Biochemist: The target is an excisionase family DNA binding protein from Gammaproteobacteria.

Target sequence: MNMNVKGYWSTKQICKRFNCTRMTIHRWMKREKLPFPKPRFTASGSQNLWAIDDVQQWEMDCVIANNPSLATAEAA

Starting nanobody, numbered sequentially along the chain: QLQLVESGGGLVQAGGSLRLSCTASGSVTAMGWFRQGPGKEREFVAVISFPSDKTYYVDSVKGRFTISRDNAKNTLYLQMNSLKSEDTAVYYCAALSFSSPYNLYWGKGTRVTVSS

Backbone model:
Amino acid sequence: MNMNVKGYWSTKQICKRFNCTRMTIHRWMKREKLPFPKPRFTASGSQNLWAIDDVQQWEMDCVIANNPSLATAEAA
Amino acid sequence: QLQLVESGGGLVQAGGSLRLSCTASGSVTAMGWFRQGPGKEREFVAVISFPSDKTYYVDSVKGRFTISRDNAKNTLYLQMNSLKSEDTAVYYCAALSFSSPYNLYWGKGTRVTVSS
Repeated sequence: MNMNVKGYWSTKQICKRFNCTRMTIHRWMKREKLPFPKPRFTASGSQNLWAIDDVQQWEMDCVIANNPSLATAEAA
Repeated sequence: QLQLVESGGGLVQAGGSLRLSCTASGSVTAMGWFRQGPGKEREFVAVISFPSDKTYYVDSVKGRFTISRDNAKNTLYLQMNSLKSEDTAVYYCAALSFSSPYNLYWGKGTRVTVSS
């Protein structure tokens, strides 16, 4: 079930936004540079909710910090 | 492969205005503008993230430039007012895509020349 909480995205909504799997989101959360934000809530066991504001800030940070030099460093 | 196409560059007098556009060929989550002046490294200008249109600007353009988007399209705008000679640069559109948030996709750029 897709839980529609104002200001928050579920795991399903995150995966749809980035066209990726839950495993990809977990991998991004473990990165040293620009890690995907942690969920703000974990309700009823495995349900996760991310603040939309945190995800958008992370996206902006990725744009601001990422340039040709940073892209080369990331690939290494 | 995501493609970004910029337009709207040109020659303008100092104090004038230009509006840049950038159209993405596919889904994007956040977009921004960078610029590269003569003999300089590419530098960040502005970024916008969807859906609530969070924005951030480099200090040198705050109050003069406005980044925006068409919510129904994958189209990004940069309204540039009160242009100065130091704004002369090739302006590049950049985007995160749904599959590569740690690498940006880049347009080919559009040239802006501000004459005194």

Structural biologist: All the structures and mutation effects here are inferred from computer predictions, not measured.

Biochemist: Does T55D with L96W weaken or strengthen the nanobody's binding to the target?

Structural biologist: It greatly weakens predicted binding. Binder T55 only grazes target M60, while binder L96 rests against target E59 and V63. The mutant cannot be placed reliably on the target. Tryptophan may be too bulky there, though this design alone cannot separate the mutations.

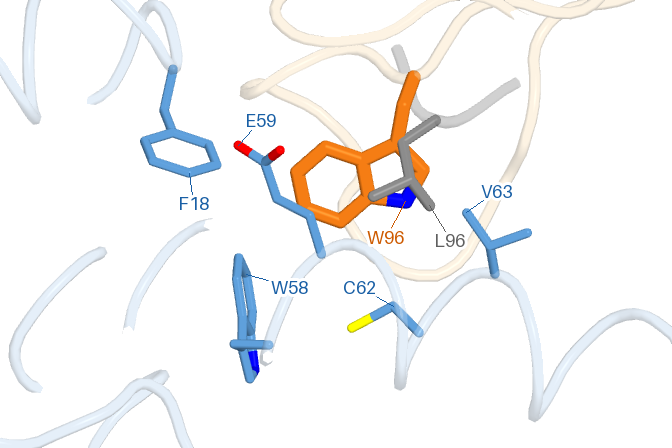
Binder L96W near target E59, C62 and V63, with the old side chain gray, the new one orange and target residues blue. These views use one predicted model apiece and draw its polar contacts as dashes; the text goes by what most predictions agree on, which may be fewer bonds.

Biochemist: What happens to binding when the starting nanobody carries K54N?

Structural biologist: Predicted binding stays about level, so the start remains the incumbent. Lysine lies against target Q56 and M60, whereas asparagine keeps only M60. Small gains elsewhere, including a hydrogen bond from binder S49 to target Q56, may compensate.

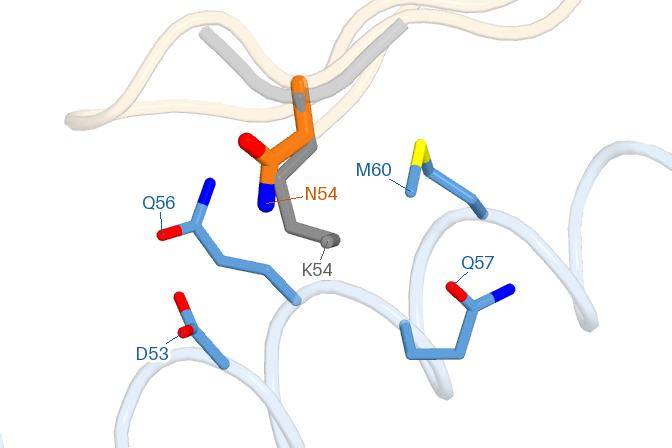
Binder K54N beside target Q56 and M60.

Biochemist: Do F98P and Y102F make it stickier?

Structural biologist: No, it is modelled as about equally sticky, and neither is kept. Binder F98 brushes target R17 and F18, and proline settles against F18. At binder 102, phenylalanine loses the hydrogen bonds to target L34 and N66 but still meets W28, R31, W58 and C62. That suggests the ring matters more than the hydroxyl.

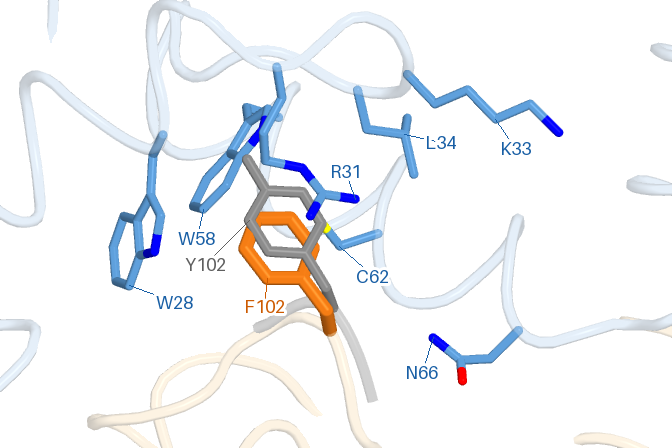
Binder Y102F among target W28, R31, L34, W58 and C62.

Biochemist: Do V47I and F98H make it a weaker binder?

Structural biologist: Yes, far weaker in the prediction. Binder V47 sits on a hydrophobic helical patch, target M60, V63 and I64. Isoleucine might crowd it, or histidine might suit the area by target F18 poorly. With no dependable model of the complex, the cause stays open.

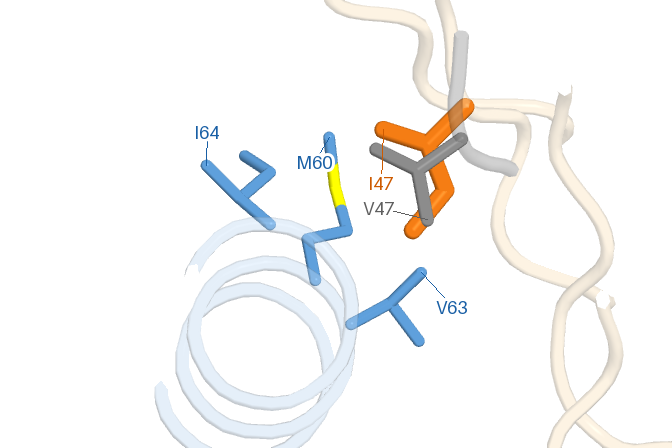
Binder V47I facing target M60, V63 and I64.

Biochemist: What's the binding outcome of S49Q?

Structural biologist: A predicted reduction. Binder S49 fits against target Q56 and M60, hydrogen bonding to E59 and, through its backbone, to Q56. The mutant's placement is uncertain, so I can only infer that glutamine is too long for this spot.

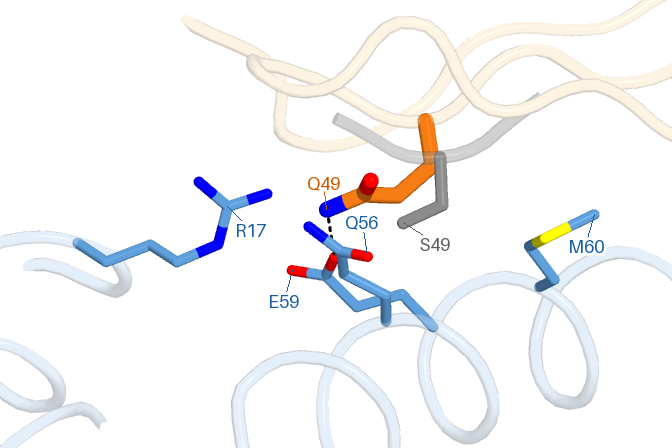
Binder S49Q near target Q56, E59 and M60.

Biochemist: Should I expect Y56F to boost binding?

Structural biologist: No, expect essentially no change, and the incumbent stays. Either ring leans on target I64, so the hydroxyl appears dispensable. Added contacts elsewhere, such as binder R42 against target P68, bring no clear benefit.

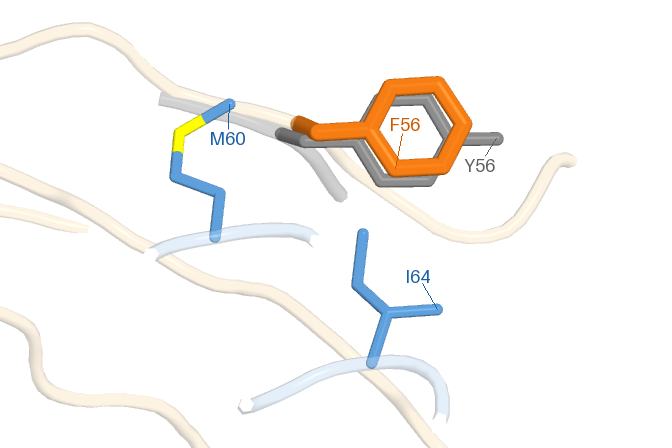
Binder Y56F beside target M60 and I64.

Biochemist: Does L96W alone weaken or strengthen binding?

Structural biologist: It sharply weakens computed binding. Leucine fits against target E59 and V63, but with tryptophan no trustworthy arrangement emerges. This mutation is therefore damaging without T55D, plausibly because the large indole cannot fit against the target helix.

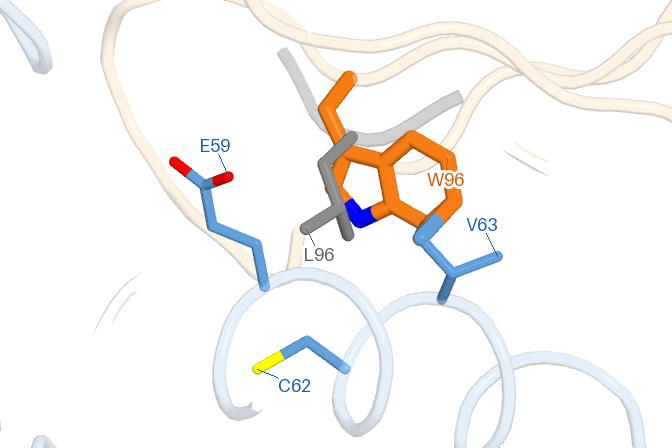
Binder L96W next to target E59, C62 and V63.

Biochemist: What happens when the binder carries G32R and S52I?

Structural biologist: Predicted binding deteriorates badly, leaving no well-defined complex. Binder G32 lies just within reach of target V63, and binder S52 hydrogen bonds to target Q56. Arginine brings bulk and charge toward a hydrophobic surface, while isoleucine removes a hydroxyl. Either could be responsible.

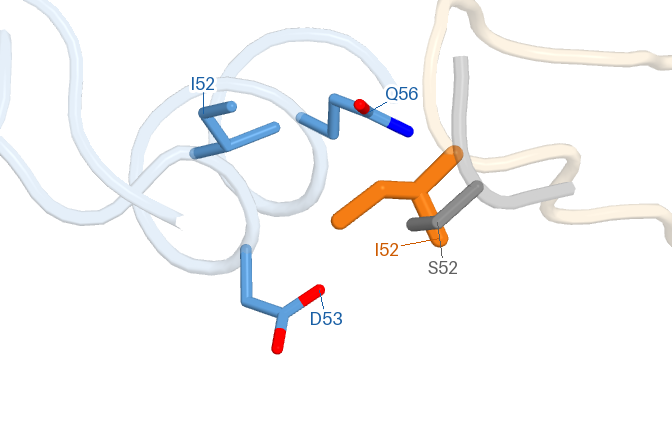
Binder S52I near target I52, D53 and Q56.

Biochemist: Does F50W make the binder stickier?

Structural biologist: Yes, it is predicted to be much stickier, and this design becomes the incumbent. The backbone of binder F50 hydrogen bonds to target R17 and Q56. Tryptophan keeps the R17 bond, and neighbouring binder P51 gains contact with target I52. The loop may sit more favorably, but these contacts don't explain so large a gain.

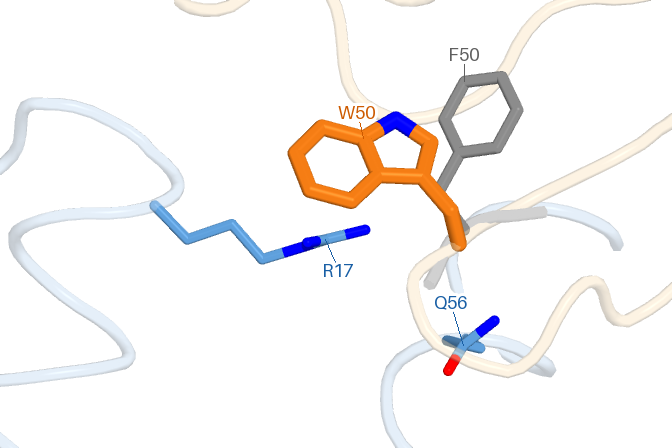
Binder F50W beside target R17 and Q56.

Biochemist: Does adding P51D and D53S make that a weaker binder?

Structural biologist: No, a stronger one by prediction, and both are carried forward. Binder 51 trades contact with target W9 and I52 for a hydrogen bond to Q56. Binder 53, previously just skimming that glutamine, now bonds to it too. Binder T29 also gains hydrogen bonds to target R17 and E59, although binder S49 loses its hold on target Q56. The reorganized polar network may explain the gain, with neither mutation singled out.

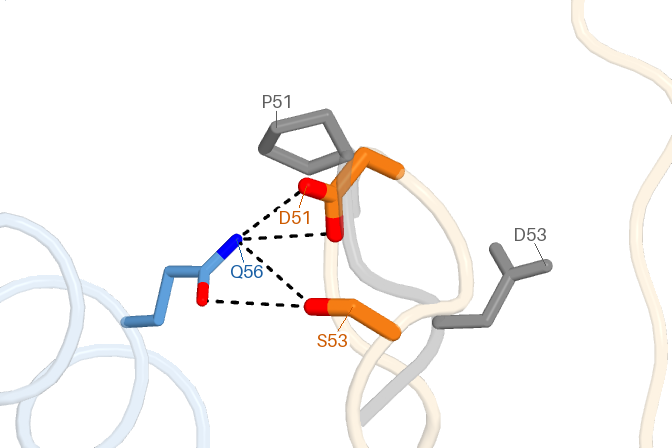
Binder P51D and D53S near target Q56, with the old binder laid onto the new pose.

Biochemist: What's the binding outcome of T29V with F98H?

Structural biologist: A large predicted reduction. Valine resembles threonine in shape and still touches target E59, but lacks the hydroxyl to bond with R17 and E59. Histidine at binder 98 keeps contact with target R17 and adds a hydrogen bond to its backbone. I suspect the lost hydroxyl, though F98H also appears in an earlier poor design.

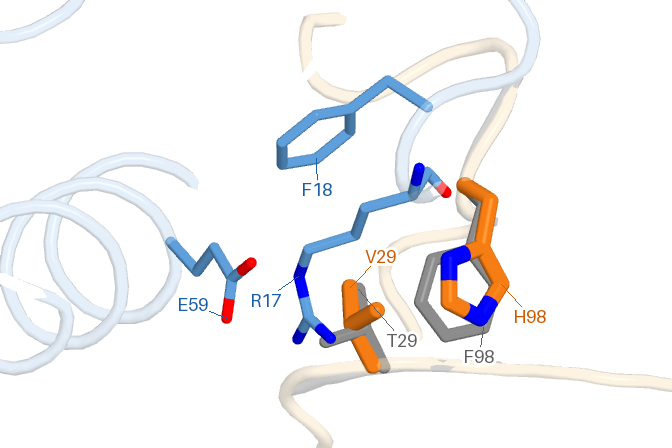
Binder F98H and T29V around target R17, F18 and E59.

Biochemist: Should I expect W50D and L96V to boost binding?

Structural biologist: Yes, a boost is predicted, making this the incumbent. By now binder W50 lies against target W9, R17 and Q56. Aspartate instead forms a salt bridge with R17 and a hydrogen bond to Q56, despite the nearby negative charge of target E59. Binder 96 goes from touching target E59, C62 and V63 to just C62. Meanwhile, target K6 gains a salt bridge from binder D51 and a hydrogen bond from binder S53, which leaves target Q56. Charge pairing, reduced bulk or both could help.

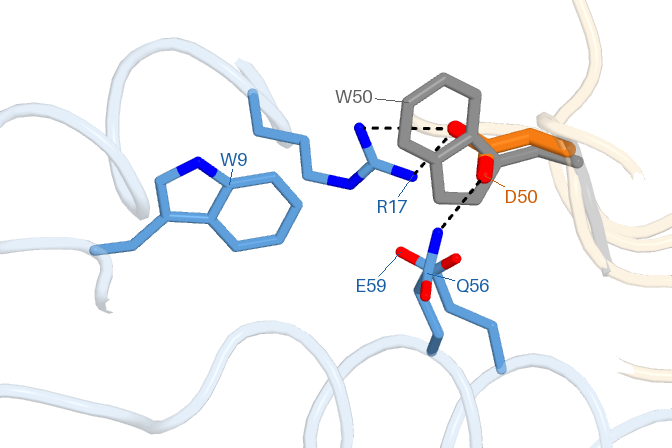
Binder W50D among target W9, R17, Q56 and E59.

Biochemist: Do S49L and F98L weaken or strengthen binding?

Structural biologist: They weaken it substantially in the model. Leucine at binder 49 reaches target Q56 as well as M60, while leucine at binder 98 hardly reaches target R17 and F18, where phenylalanine rests. Binder T29 loses its hydrogen bonds too. Extra bulk at one site or lost support at the other may displace it.

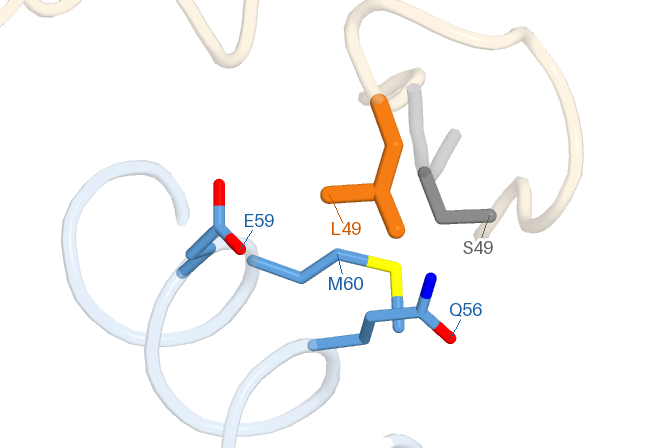
Binder S49L alongside target Q56, E59 and M60.

Biochemist: What happens when the incumbent carries D51Q and V96F?

Structural biologist: Binding is expected to deteriorate markedly. Neutral glutamine gives up the salt bridge to target K6 and the hydrogen bond to Q56. Phenylalanine reaches beyond target C62 to F18 and W58, yet binder T29 again loses its hydrogen bonds. The extra hydrophobic contact apparently cannot repay the polar losses, and the ring may contribute to them.

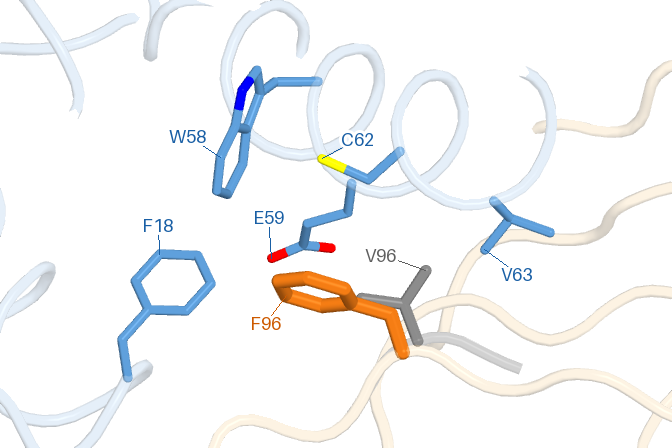
Binder V96F near target F18, W58 and C62.

Biochemist: Do G32A and L104I make it stickier?

Structural biologist: No, it is computed to be less sticky. Alanine, like glycine, only grazes target V63. Binder 104 shifts from target V63 and N66 to N66 and N67, giving up a hydrophobic partner. That or the added methyl at binder 32 may be the cost, despite new contacts from binder Y56 to target Q57 and M60.

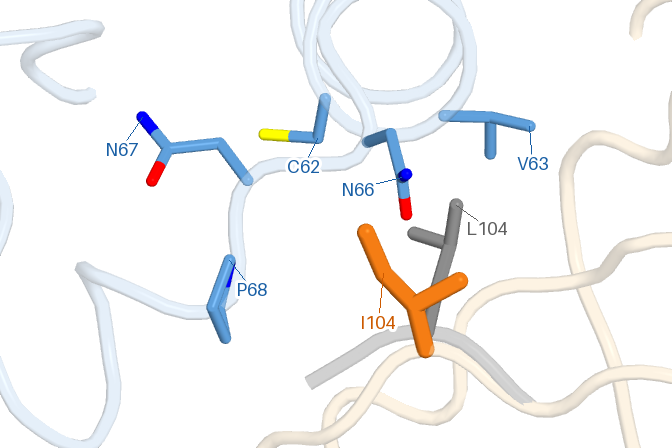
Binder L104I beside target V63, N66 and N67.

Biochemist: Do S53E and P101F make it a weaker binder?

Structural biologist: Yes, much weaker by prediction. Glutamate touches target K6 but loses serine's hydrogen bond and forms no salt bridge. Binder P101 nestles against target W28 and W58, whereas phenylalanine ends up at target T72. The hydrogen bonds of binder T29 vanish as well, suggesting a wider disturbance of the fit.

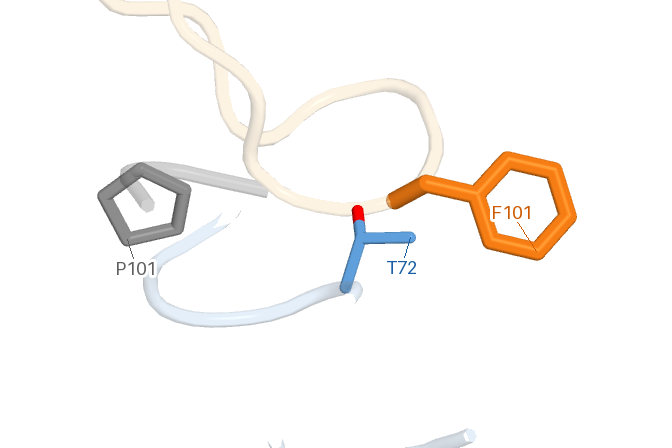
Binder P101F and target T72, with the old binder laid onto the new pose.

Biochemist: What's the binding outcome of T29E with G32S?

Structural biologist: A steep predicted reduction. Threonine hydrogen bonds to both target R17 and E59, while glutamate forms a salt bridge with R17 but puts negative charge near E59. Serine at binder 32 still makes little contact with target V63, and binder A30 and S49 lose touch with target M60. Repulsion is plausible, though the serine may share the blame.

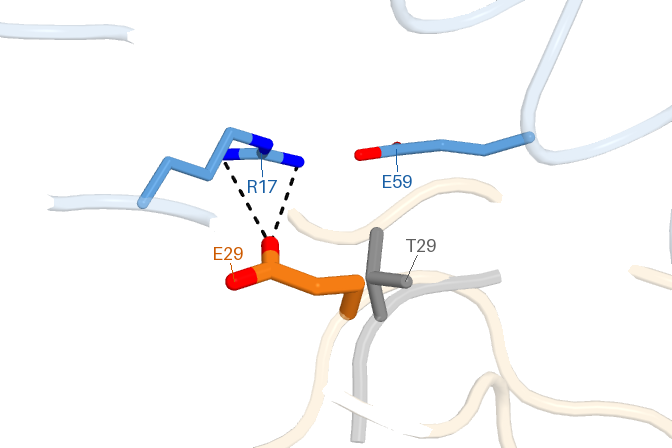
Binder T29E near target R17 and E59.

Biochemist: Which design comes out best overall?

Structural biologist: The one carrying F50D, P51D, D53S and L96V relative to the start, with far better predicted binding and a confidently modelled interface.

Its sequence is: QLQLVESGGGLVQAGGSLRLSCTASGSVTAMGWFRQGPGKEREFVAVISDDSSKTYYVDSVKGRFTISRDNAKNTLYLQMNSLKSEDTAVYYCAAVSFSSPYNLYWGKGTRVTVSS

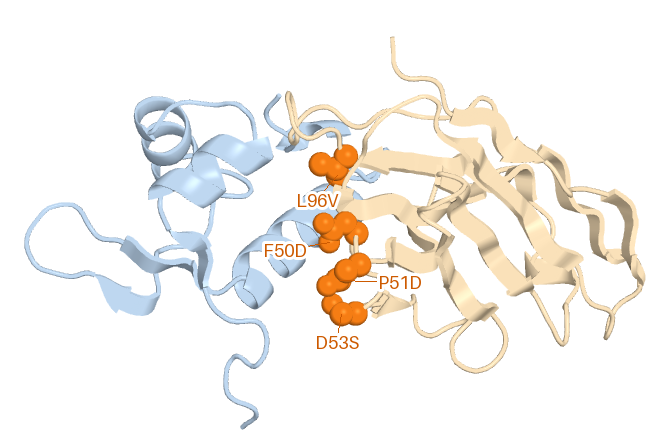
The whole final complex, with the target pale blue, the binder pale orange and side chains that differ from the start as orange spheres.

Biochemist: So what does this target want from a binder?

Structural biologist: The predictions favor a polar network beside a hydrophobic surface. On the polar side, binder D50 and D51 pair with target R17 and K6, and both hydrogen bond to Q56. Binder S53 also bonds to target K6, and binder K54 pairs with target D53. A small hydroxyl-bearing residue suits binder 29, where threonine bridges target R17 and E59. Once that bridge appears, every design that disrupts it fares far worse.

On the hydrophobic side, binder F34, F44, V47 and L104 cover the patch formed by target M60, V63 and I64. Binder F98 rests on target R17 and F18, while binder P101 and an aromatic ring at 102 meet target W28 and W58. The tyrosine hydroxyls at binder 56 and 102 look optional, at least in the starting design.

The predictions also favor compact residues close to the target helix: serine at binder 49, valine or leucine at 96, and probably glycine at 32. The clearest things to avoid are glutamine at 49 and tryptophan at 96, each unfavorable on its own. Paired mutations argue more tentatively against replacing binder T29, V47, D51, P101 or L104.